User: A binder for this site has to cover exposed hydrophobic side chains on a helical surface while accommodating the charged groups around them. The target is a co-chaperone DjlA N-terminal domain-containing protein from Pseudomonadota, and I have a 93-residue minibinder.

Target: MLNELNNFLSSIIAPAETESRKEHTLQVATAVLLIEVMRSDADEAVQEQAAIMEILKQRFCLTDAEVVQLTERGRRTASAANDFHQFTSLINRELKVSEKVRIIEYMWQVAYADGKISAHENHLMRKIADLLYISHGDYIAAKMRAKPAELK

Starting design: QLKKKKEKFFDRIDKWVDSAEEYFSDNSEEYQEFNKILEKLVEKLSSSSSSSEDEEEFFKEFDFLDKLEFNYDQSSEKKNISKLLEFFEKYLQ

Structure prediction before any mutation:
């Protein structure tokens, strides 16, 4: 069965892009990956998924069409748990290392804004970085850049 | 060899990043300084701007200091981190 989120991601990434359009492309790719992280966690509550979607809309200024695409395609996508290969293969094929590191940084920005990162989700974030061939140092640097500066 | 040392070091830093609020829960300035020093250190060690000889010497000194502190007092993680931060600052300038 075709993965509708992967098809959507492919339609956004594959075209040659300007730098500003490319940055938004990275933000949409981040949203797709986070939706897949949420889907693969069987214990994830619907309320938490809605909270993540609201953060994504606000921080990435998603268009109404993009929100509809992410919500509908994410709901209809069937996949085995913890199988991110379709998405990471596309990202590895089309994006350079610096762009992949920015995706990791965006993922952590959303995760820190949510403040409810489970141990399982933390593990999946590291696994995605491994699948993207991001070095451990680049992963930690991106994570630290995303971390809030102030203690609460 | 150097890559493997870097991986072990980054594993340790990642644990410290996750534990930062626990270590510095009563002092926002220390929390901010801790994060600033570590961020600069990770960026320097991740870039190609430092020589492999400098990095090898850094990890040699880190391993010595870390083994000395680790074998002496495991319950004083915050104190050990503070001593290592002084070493990191010297390496950074």
């Amino acid at each position: 069965m075709l993965n509708e989120l992967n098809n959507f991601l492919s339609s956004i990434i594959a075209p040659a892009e300007t730098e500003s359009r490319k940055e938004h492309t990275l933000q949409v790719a981040t949203a797709v990956l986070l939706i897949e992280v949420m889907r693969s966690d069987a214990d994830e509550a619907v309320q938490e998924q809605a909270a993540i979607m609201e953060i994504l809309k606000q921080r990435f200024c998603l268009t109404d069409a993009e929100v509809v695409q992410l919500t509908e395609r994410g709901r209809r996508t069937a996949s085995a748990a913890n199988d991110f290969h379709q998405f990471t293969s596309l990202i590895n094929r089309e994006l350079k290392v610096s762009e992949k590191v920015r995706i990791i940084e965006y993922m952590w920005q959303v995760a820190y804004a949510d403040g409810k990162i489970s141990a399982h989700e933390n593990h999946l974030m590291r696994k995605i970085a491994d699948l993207l061939y991001i070095s451990h140092g680049d992963y930690i640097a991106a994570k630290m850049r995303a971390k809030p500066a102030e203690l609460k | 060899q150097l890559k493997k040392k870097k991986e072990k070091f980054f594993d340790r830093i990642d644990k410290w990043v996750d534990s930062a609020e626990e270590y510095f829960s009563d002092n926002s300035e220390e929390y901010q300084e801790f994060n600033k020093i570590l961020e600069k250190l990770v960026e320097k060690l991740s870039s190609s701007s430092s020589s492999s000889e400098d990095e090898e010497e850094f990890f040699k000194e880190f391993d010595f200091l870390d083994k000395l502190e680790f074998n002496y007092d495991q319950s004083s993680e915050k104190k050990n981190i503070s001593k290592l931060l002084e070493f990191f600052e010297k390496y950074l300038q």

Reply: All structures here, and all judgments of whether a swap helps, hurts or changes nothing, are computed rather than measured. Each round is compared with the baseline, the best design so far. Residues numbered above 100 are the target's, and the rest are the binder's.

User: Would ordering S28→A give me a better binder?

Reply: No, a predicted equivalent. On helix 2, S28 has no stable contact, while alanine rests against target L151. That small addition seems insufficient, so the baseline stays.

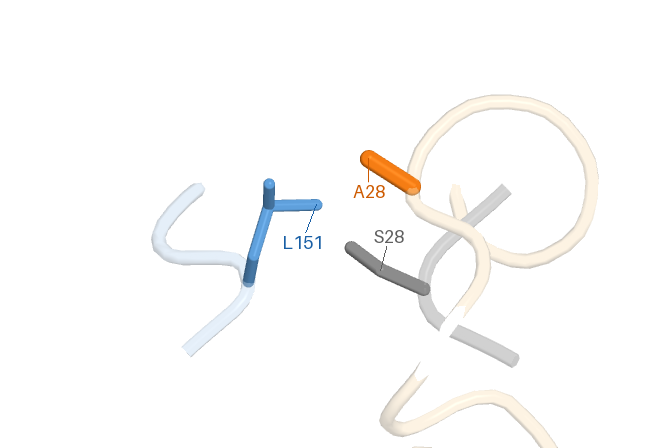
S28→A near target L151, with the old side chain gray, the new one orange and target residues blue. In every panel, a dashed line is a polar contact in that particular model; the description keeps to bonds found in a majority of the models.

User: Would you expect D14→S to destabilise the complex?

Reply: Yes, likely severely. On helix 1, D14 lies against target I140 and forms a salt bridge with K143. With serine, no reliable binding arrangement emerges, plausibly because a short, neutral side chain cannot replace that charge pair.

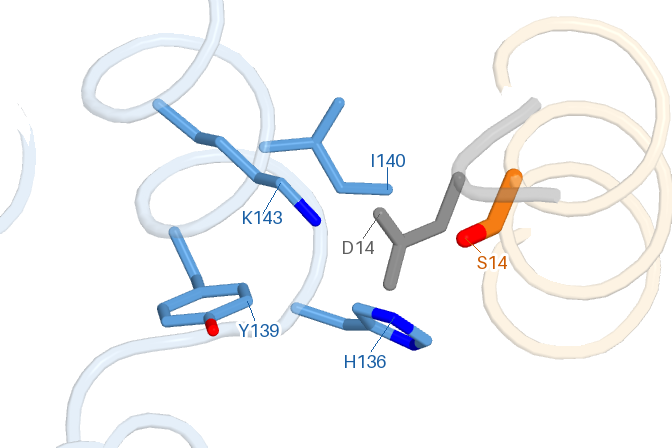
D14→S overlaid on the earlier pose, near target H136, I140 and K143.

User: Does D14→Y + E21→A + Y31→Q strengthen or weaken the complex?

Reply: It weakens the modelled complex greatly, leaving the binder's placement uncertain. The swaps remove the acid paired with target K143, a glutamate grazing K147 and L151, and a ring resting on L151. Losing D14 may be enough, but the effects cannot be separated.

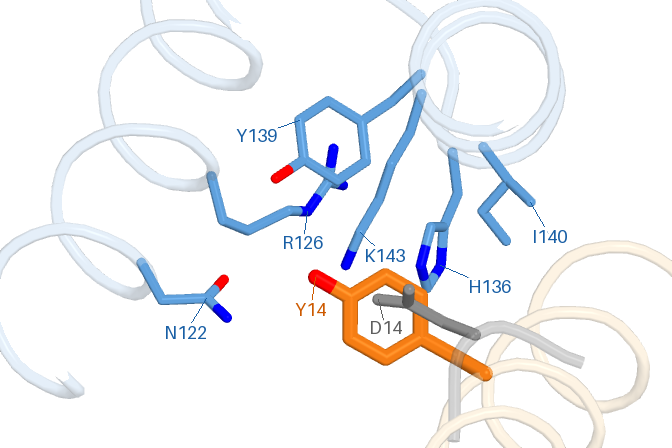
D14→Y overlaid on the earlier pose, near target R126, I140 and K143.

User: Is it true that F10→Y + I13→P + E43→K would leave binding unaffected?

Reply: No, predicted binding drops sharply, with no dependable pose. F10 covers target H136, G137 and I140, while I13 brushes I140 and E43 brushes R145. A buried hydroxyl, a proline disrupting helix 1 or a lysine facing arginine could each contribute.

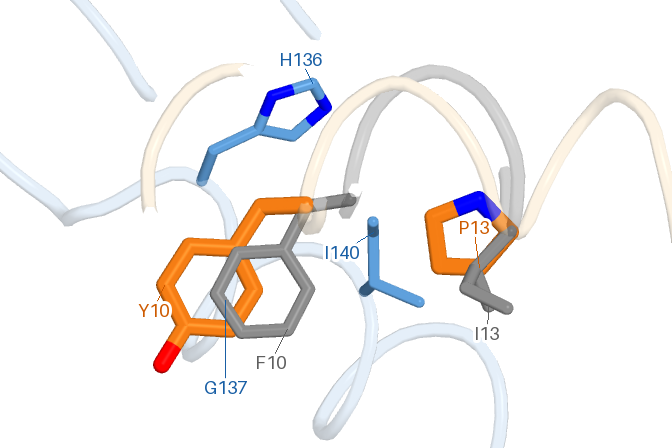
F10→Y + I13→P overlaid on the earlier pose, near target H136, G137 and I140.

User: Would F10→I alone give me a better binder?

Reply: No, a far worse one is predicted, and it cannot be placed confidently. Target G137 has no side chain, so the patch it forms with H136 and I140 may suit a broad ring better than branched isoleucine.

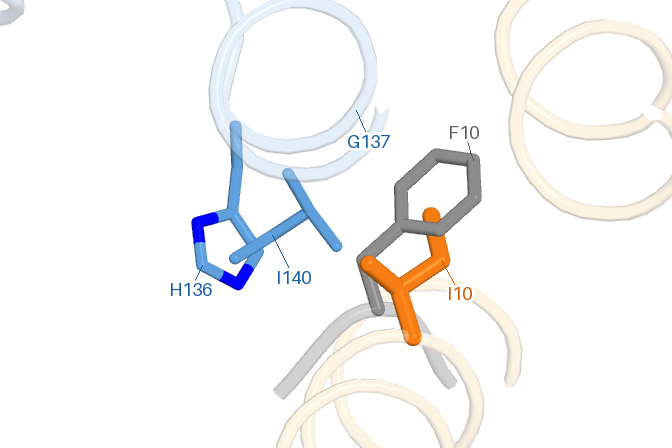
F10→I near target H136, G137 and I140.

User: Should I expect E39→L + N71→D + L85→M to destabilise the complex?

Reply: No, it is likely much more stable, and this becomes the baseline. On helix 2, E39 contacts only target M144, whereas leucine spans A141, M144 and R145. Elsewhere, I13 gains M144 and S46 gains G137, though L38 loses its packing and E7 and V17 lose hydrogen bonds.

Position 71, in a loop, and position 85, on helix 4, make no lasting target contact before or after. Better hydrophobic coverage by leucine is therefore a plausible explanation, although that swap is not isolated.

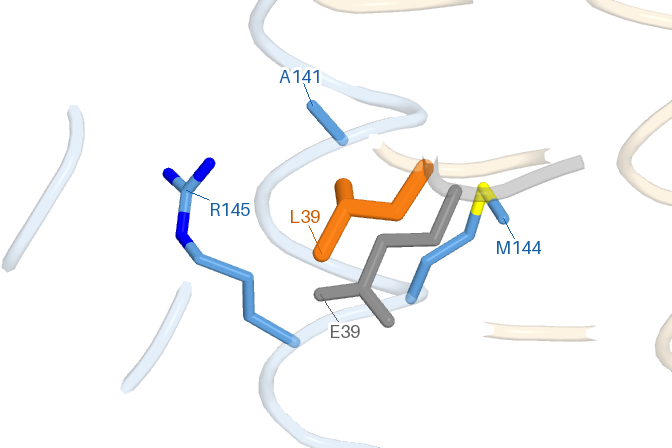
E39→L near target A141, M144 and R145.

User: Does Q32→K strengthen or weaken the complex?

Reply: Neither, by prediction. This helix 2 position trades packing against target A149 for a salt bridge with E150, while F10 loses I140. The changes may cancel, and Q32 stays.

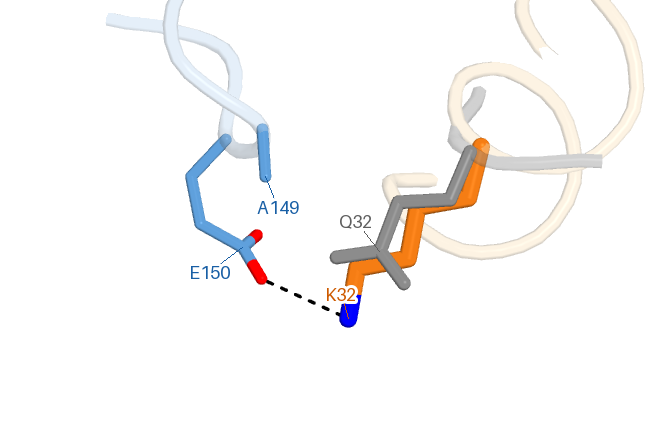
Q32→K near target A149 and E150.

User: Would S25→K leave binding unaffected?

Reply: Yes, computed binding is essentially unchanged. Either loop residue only skims target L151. A new salt bridge from E21 to K147 comes with V17 losing M144, and the baseline holds.

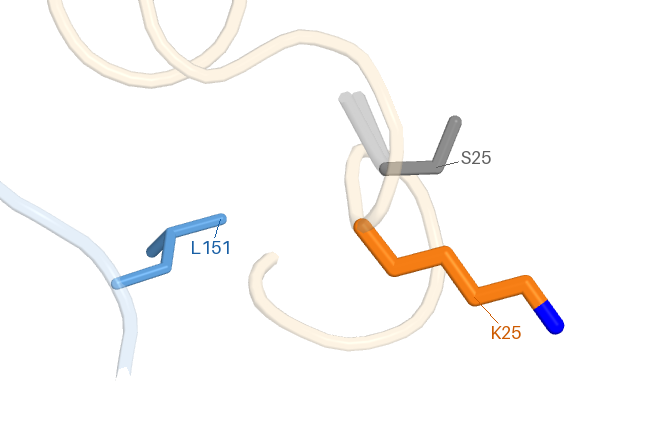
S25→K near target L151.

User: Would ordering D11→E + N35→H + L38→G improve on what I have?

Reply: No, expect an equivalent binder, so none is kept. E11 retains the hydrogen bond to target H136 and adds a salt bridge with R126. Where N35 grazes M144, histidine packs against it and hydrogen-bonds to its backbone. Position 38 remains marginal to the interface, but glycine may loosen helix 2 and offset those gains.

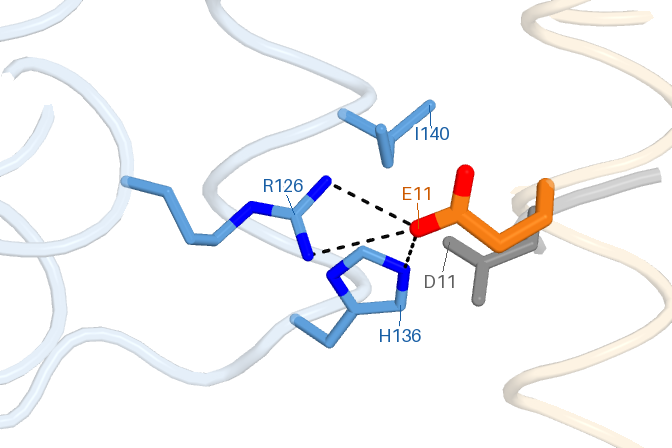
D11→E near target R126, H136 and I140.

User: Would you expect E21→W to destabilise the complex?

Reply: Yes, it is likely destabilised. Both side chains reach target L151 from helix 1, so the larger ring finds no new partner. Hydrogen bonds appear elsewhere, but F10 loses I140 and S46 loses G137, suggesting that the bulk disturbs the central fit.

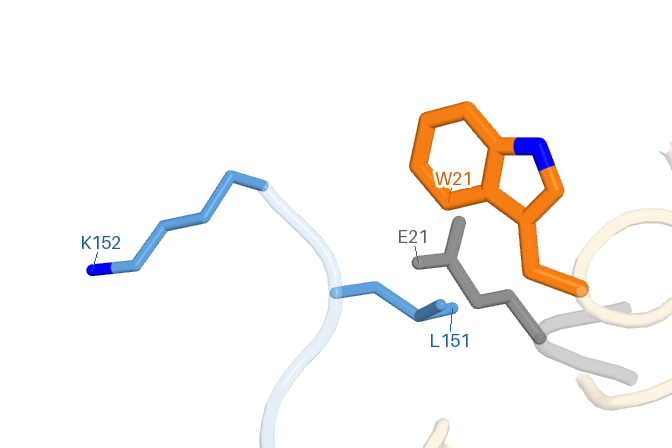
E21→W near target L151 and K152.

User: Does F24→V make the complex stronger or weaker?

Reply: Neither, in the model, so F24 stays. Its glancing contact with target L151 disappears, and E7 replaces D11 in hydrogen-bonding to H136. This loop ring seems to contribute little.

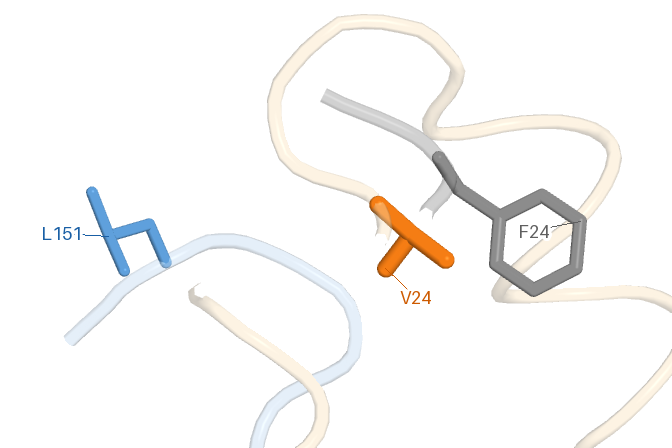
F24→V near target L151.

User: Is it true that D11→N + D14→S + L38→K would leave binding unaffected?

Reply: No, predicted binding falls steeply, without a trustworthy pose. The acids facing target H136 and K143 become neutral, and a positive charge appears near M144. This fits the earlier D14→S result, though the other swaps may contribute.

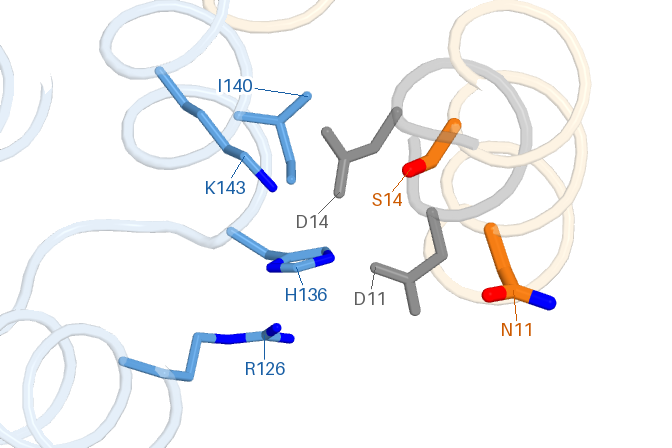
D11→N + D14→S overlaid on the earlier pose, near target R126, H136 and K143.

User: Would ordering F10→W give me a better binder?

Reply: No, the prediction is a tie, and F10 stays. Tryptophan covers the same target residues, H136, G137 and I140, although E7 and D11 lose H136. Given the isoleucine result, this patch appears to favor an aromatic face.

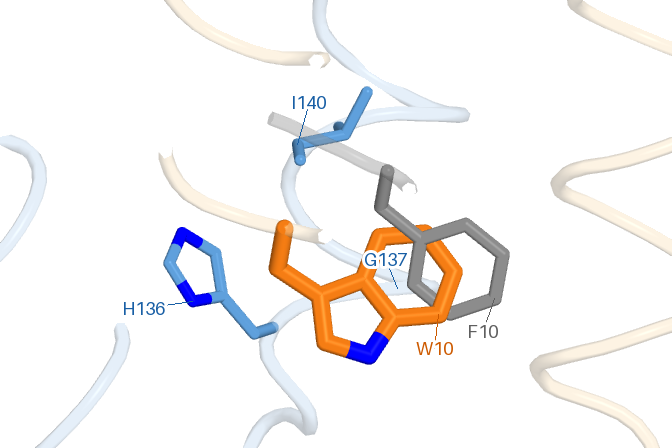
F10→W near target H136, G137 and I140.

User: Is F10→W + I13→F + D26→V likely to destabilise the complex?

Reply: Yes, a large loss is predicted. W10 keeps its patch, position 13 shifts from target M144 to I140, and loop position 26 loses a faint contact with L151. V17 also stops packing against K147. Since W10 alone is tolerated, two large rings a helical turn apart may crowd each other, but D26→V could also be responsible.

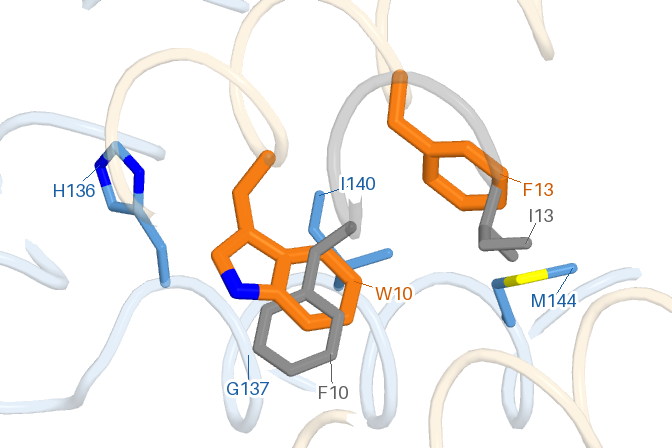
F10→W + I13→F near target H136, I140 and M144.

User: Does E7→H + L39→V + S46→Q strengthen or weaken the complex?

Reply: It greatly weakens the predicted complex. H7 still meets target H136, and Q46 keeps G137 while adding a hydrogen bond to S135. Valine retains M144 but loses A141 and R145. Its shorter reach is a reasonable suspect among the three swaps.

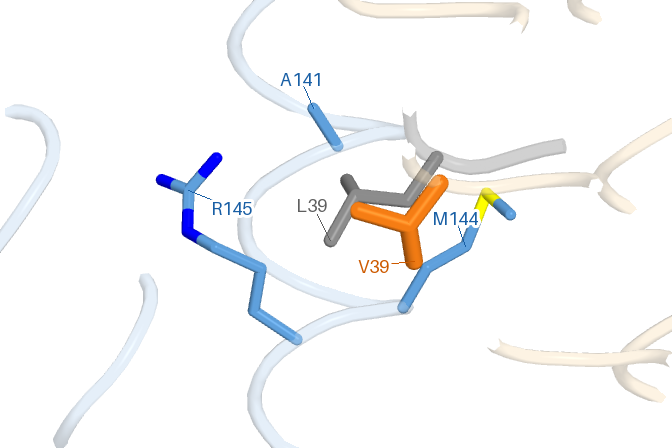
L39→V near target A141, M144 and R145.

User: Would N35→H alone leave binding unaffected?

Reply: No, predicted binding rises, making this the baseline. Asparagine only brushes target M144, while histidine, from helix 2, lies against it and hydrogen-bonds to its backbone. That apparently outweighs E21 losing L151. It also suggests that D11→E, L38→G or both mask this benefit in the earlier combination.

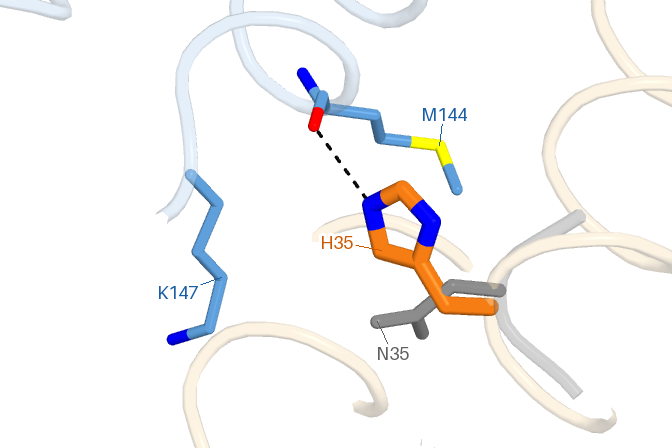
N35→H near target M144 and K147.

User: Would ordering D11→Y + D14→E + E43→A give me a better binder?

Reply: No, a predicted equivalent, so the baseline stands. Y11 replaces polar bonds to target R126 and H136 with packing, and A43 loses the salt bridge to R145. E14 keeps I140 and K143 while also pairing with R126, so the longer acid may compensate.

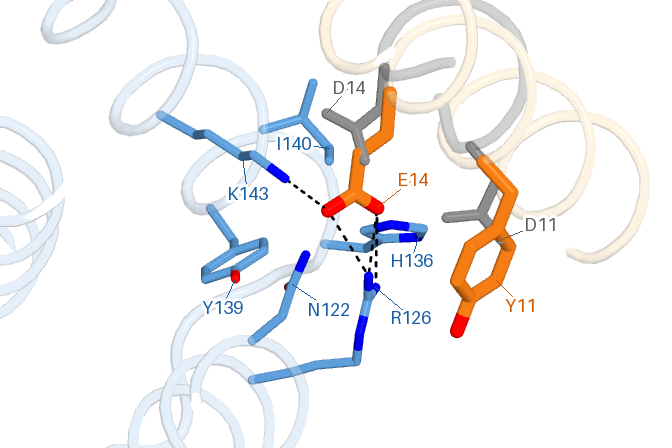
D11→Y + D14→E near target R126, H136, I140 and K143.

User: Which design comes out best?

Reply: The one carrying N35→H + E39→L + N71→D + L85→M. It is predicted to bind far better than the start, with a confidently modelled interface.

Final design: QLKKKKEKFFDRIDKWVDSAEEYFSDNSEEYQEFHKILLKLVEKLSSSSSSSEDEEEFFKEFDFLDKLEFDYDQSSEKKNISKLMEFFEKYLQ

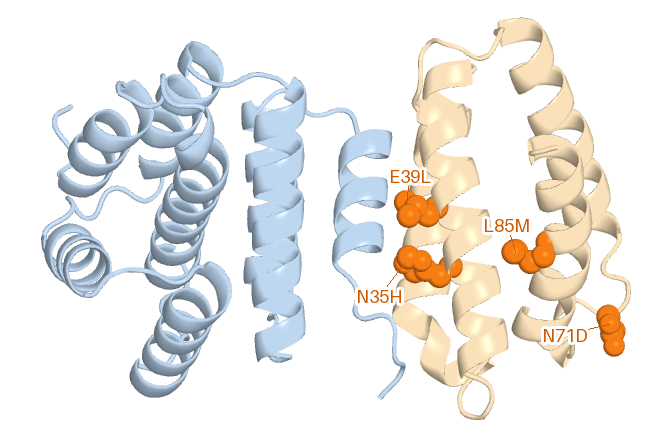
The final complex, with the target pale blue, the binder pale orange and side chains that differ from the start as orange spheres.

User: What does this target want from a binder?

Reply: The predictions favor two helices covering the target from H136 to R145, with hydrophobic contacts in the middle and acids alongside. On helix 1, they favor phenylalanine or tryptophan at 10, over G137, and an acid at 14, paired with K143. On helix 2, they favor histidine at 35 for both packing and a backbone hydrogen bond at M144. Leucine at 39 appears to suit A141, M144 and R145, though that evidence comes from combined swaps.

Positions 11 and 43 look more flexible, and extra contacts around target A149 to L151 bring no predicted gain. The predictions argue against removing the charge at 14, or placing isoleucine at 10 or tryptophan at 21. Less directly, they discourage proline or phenylalanine at 13 and a shorter side chain at 39.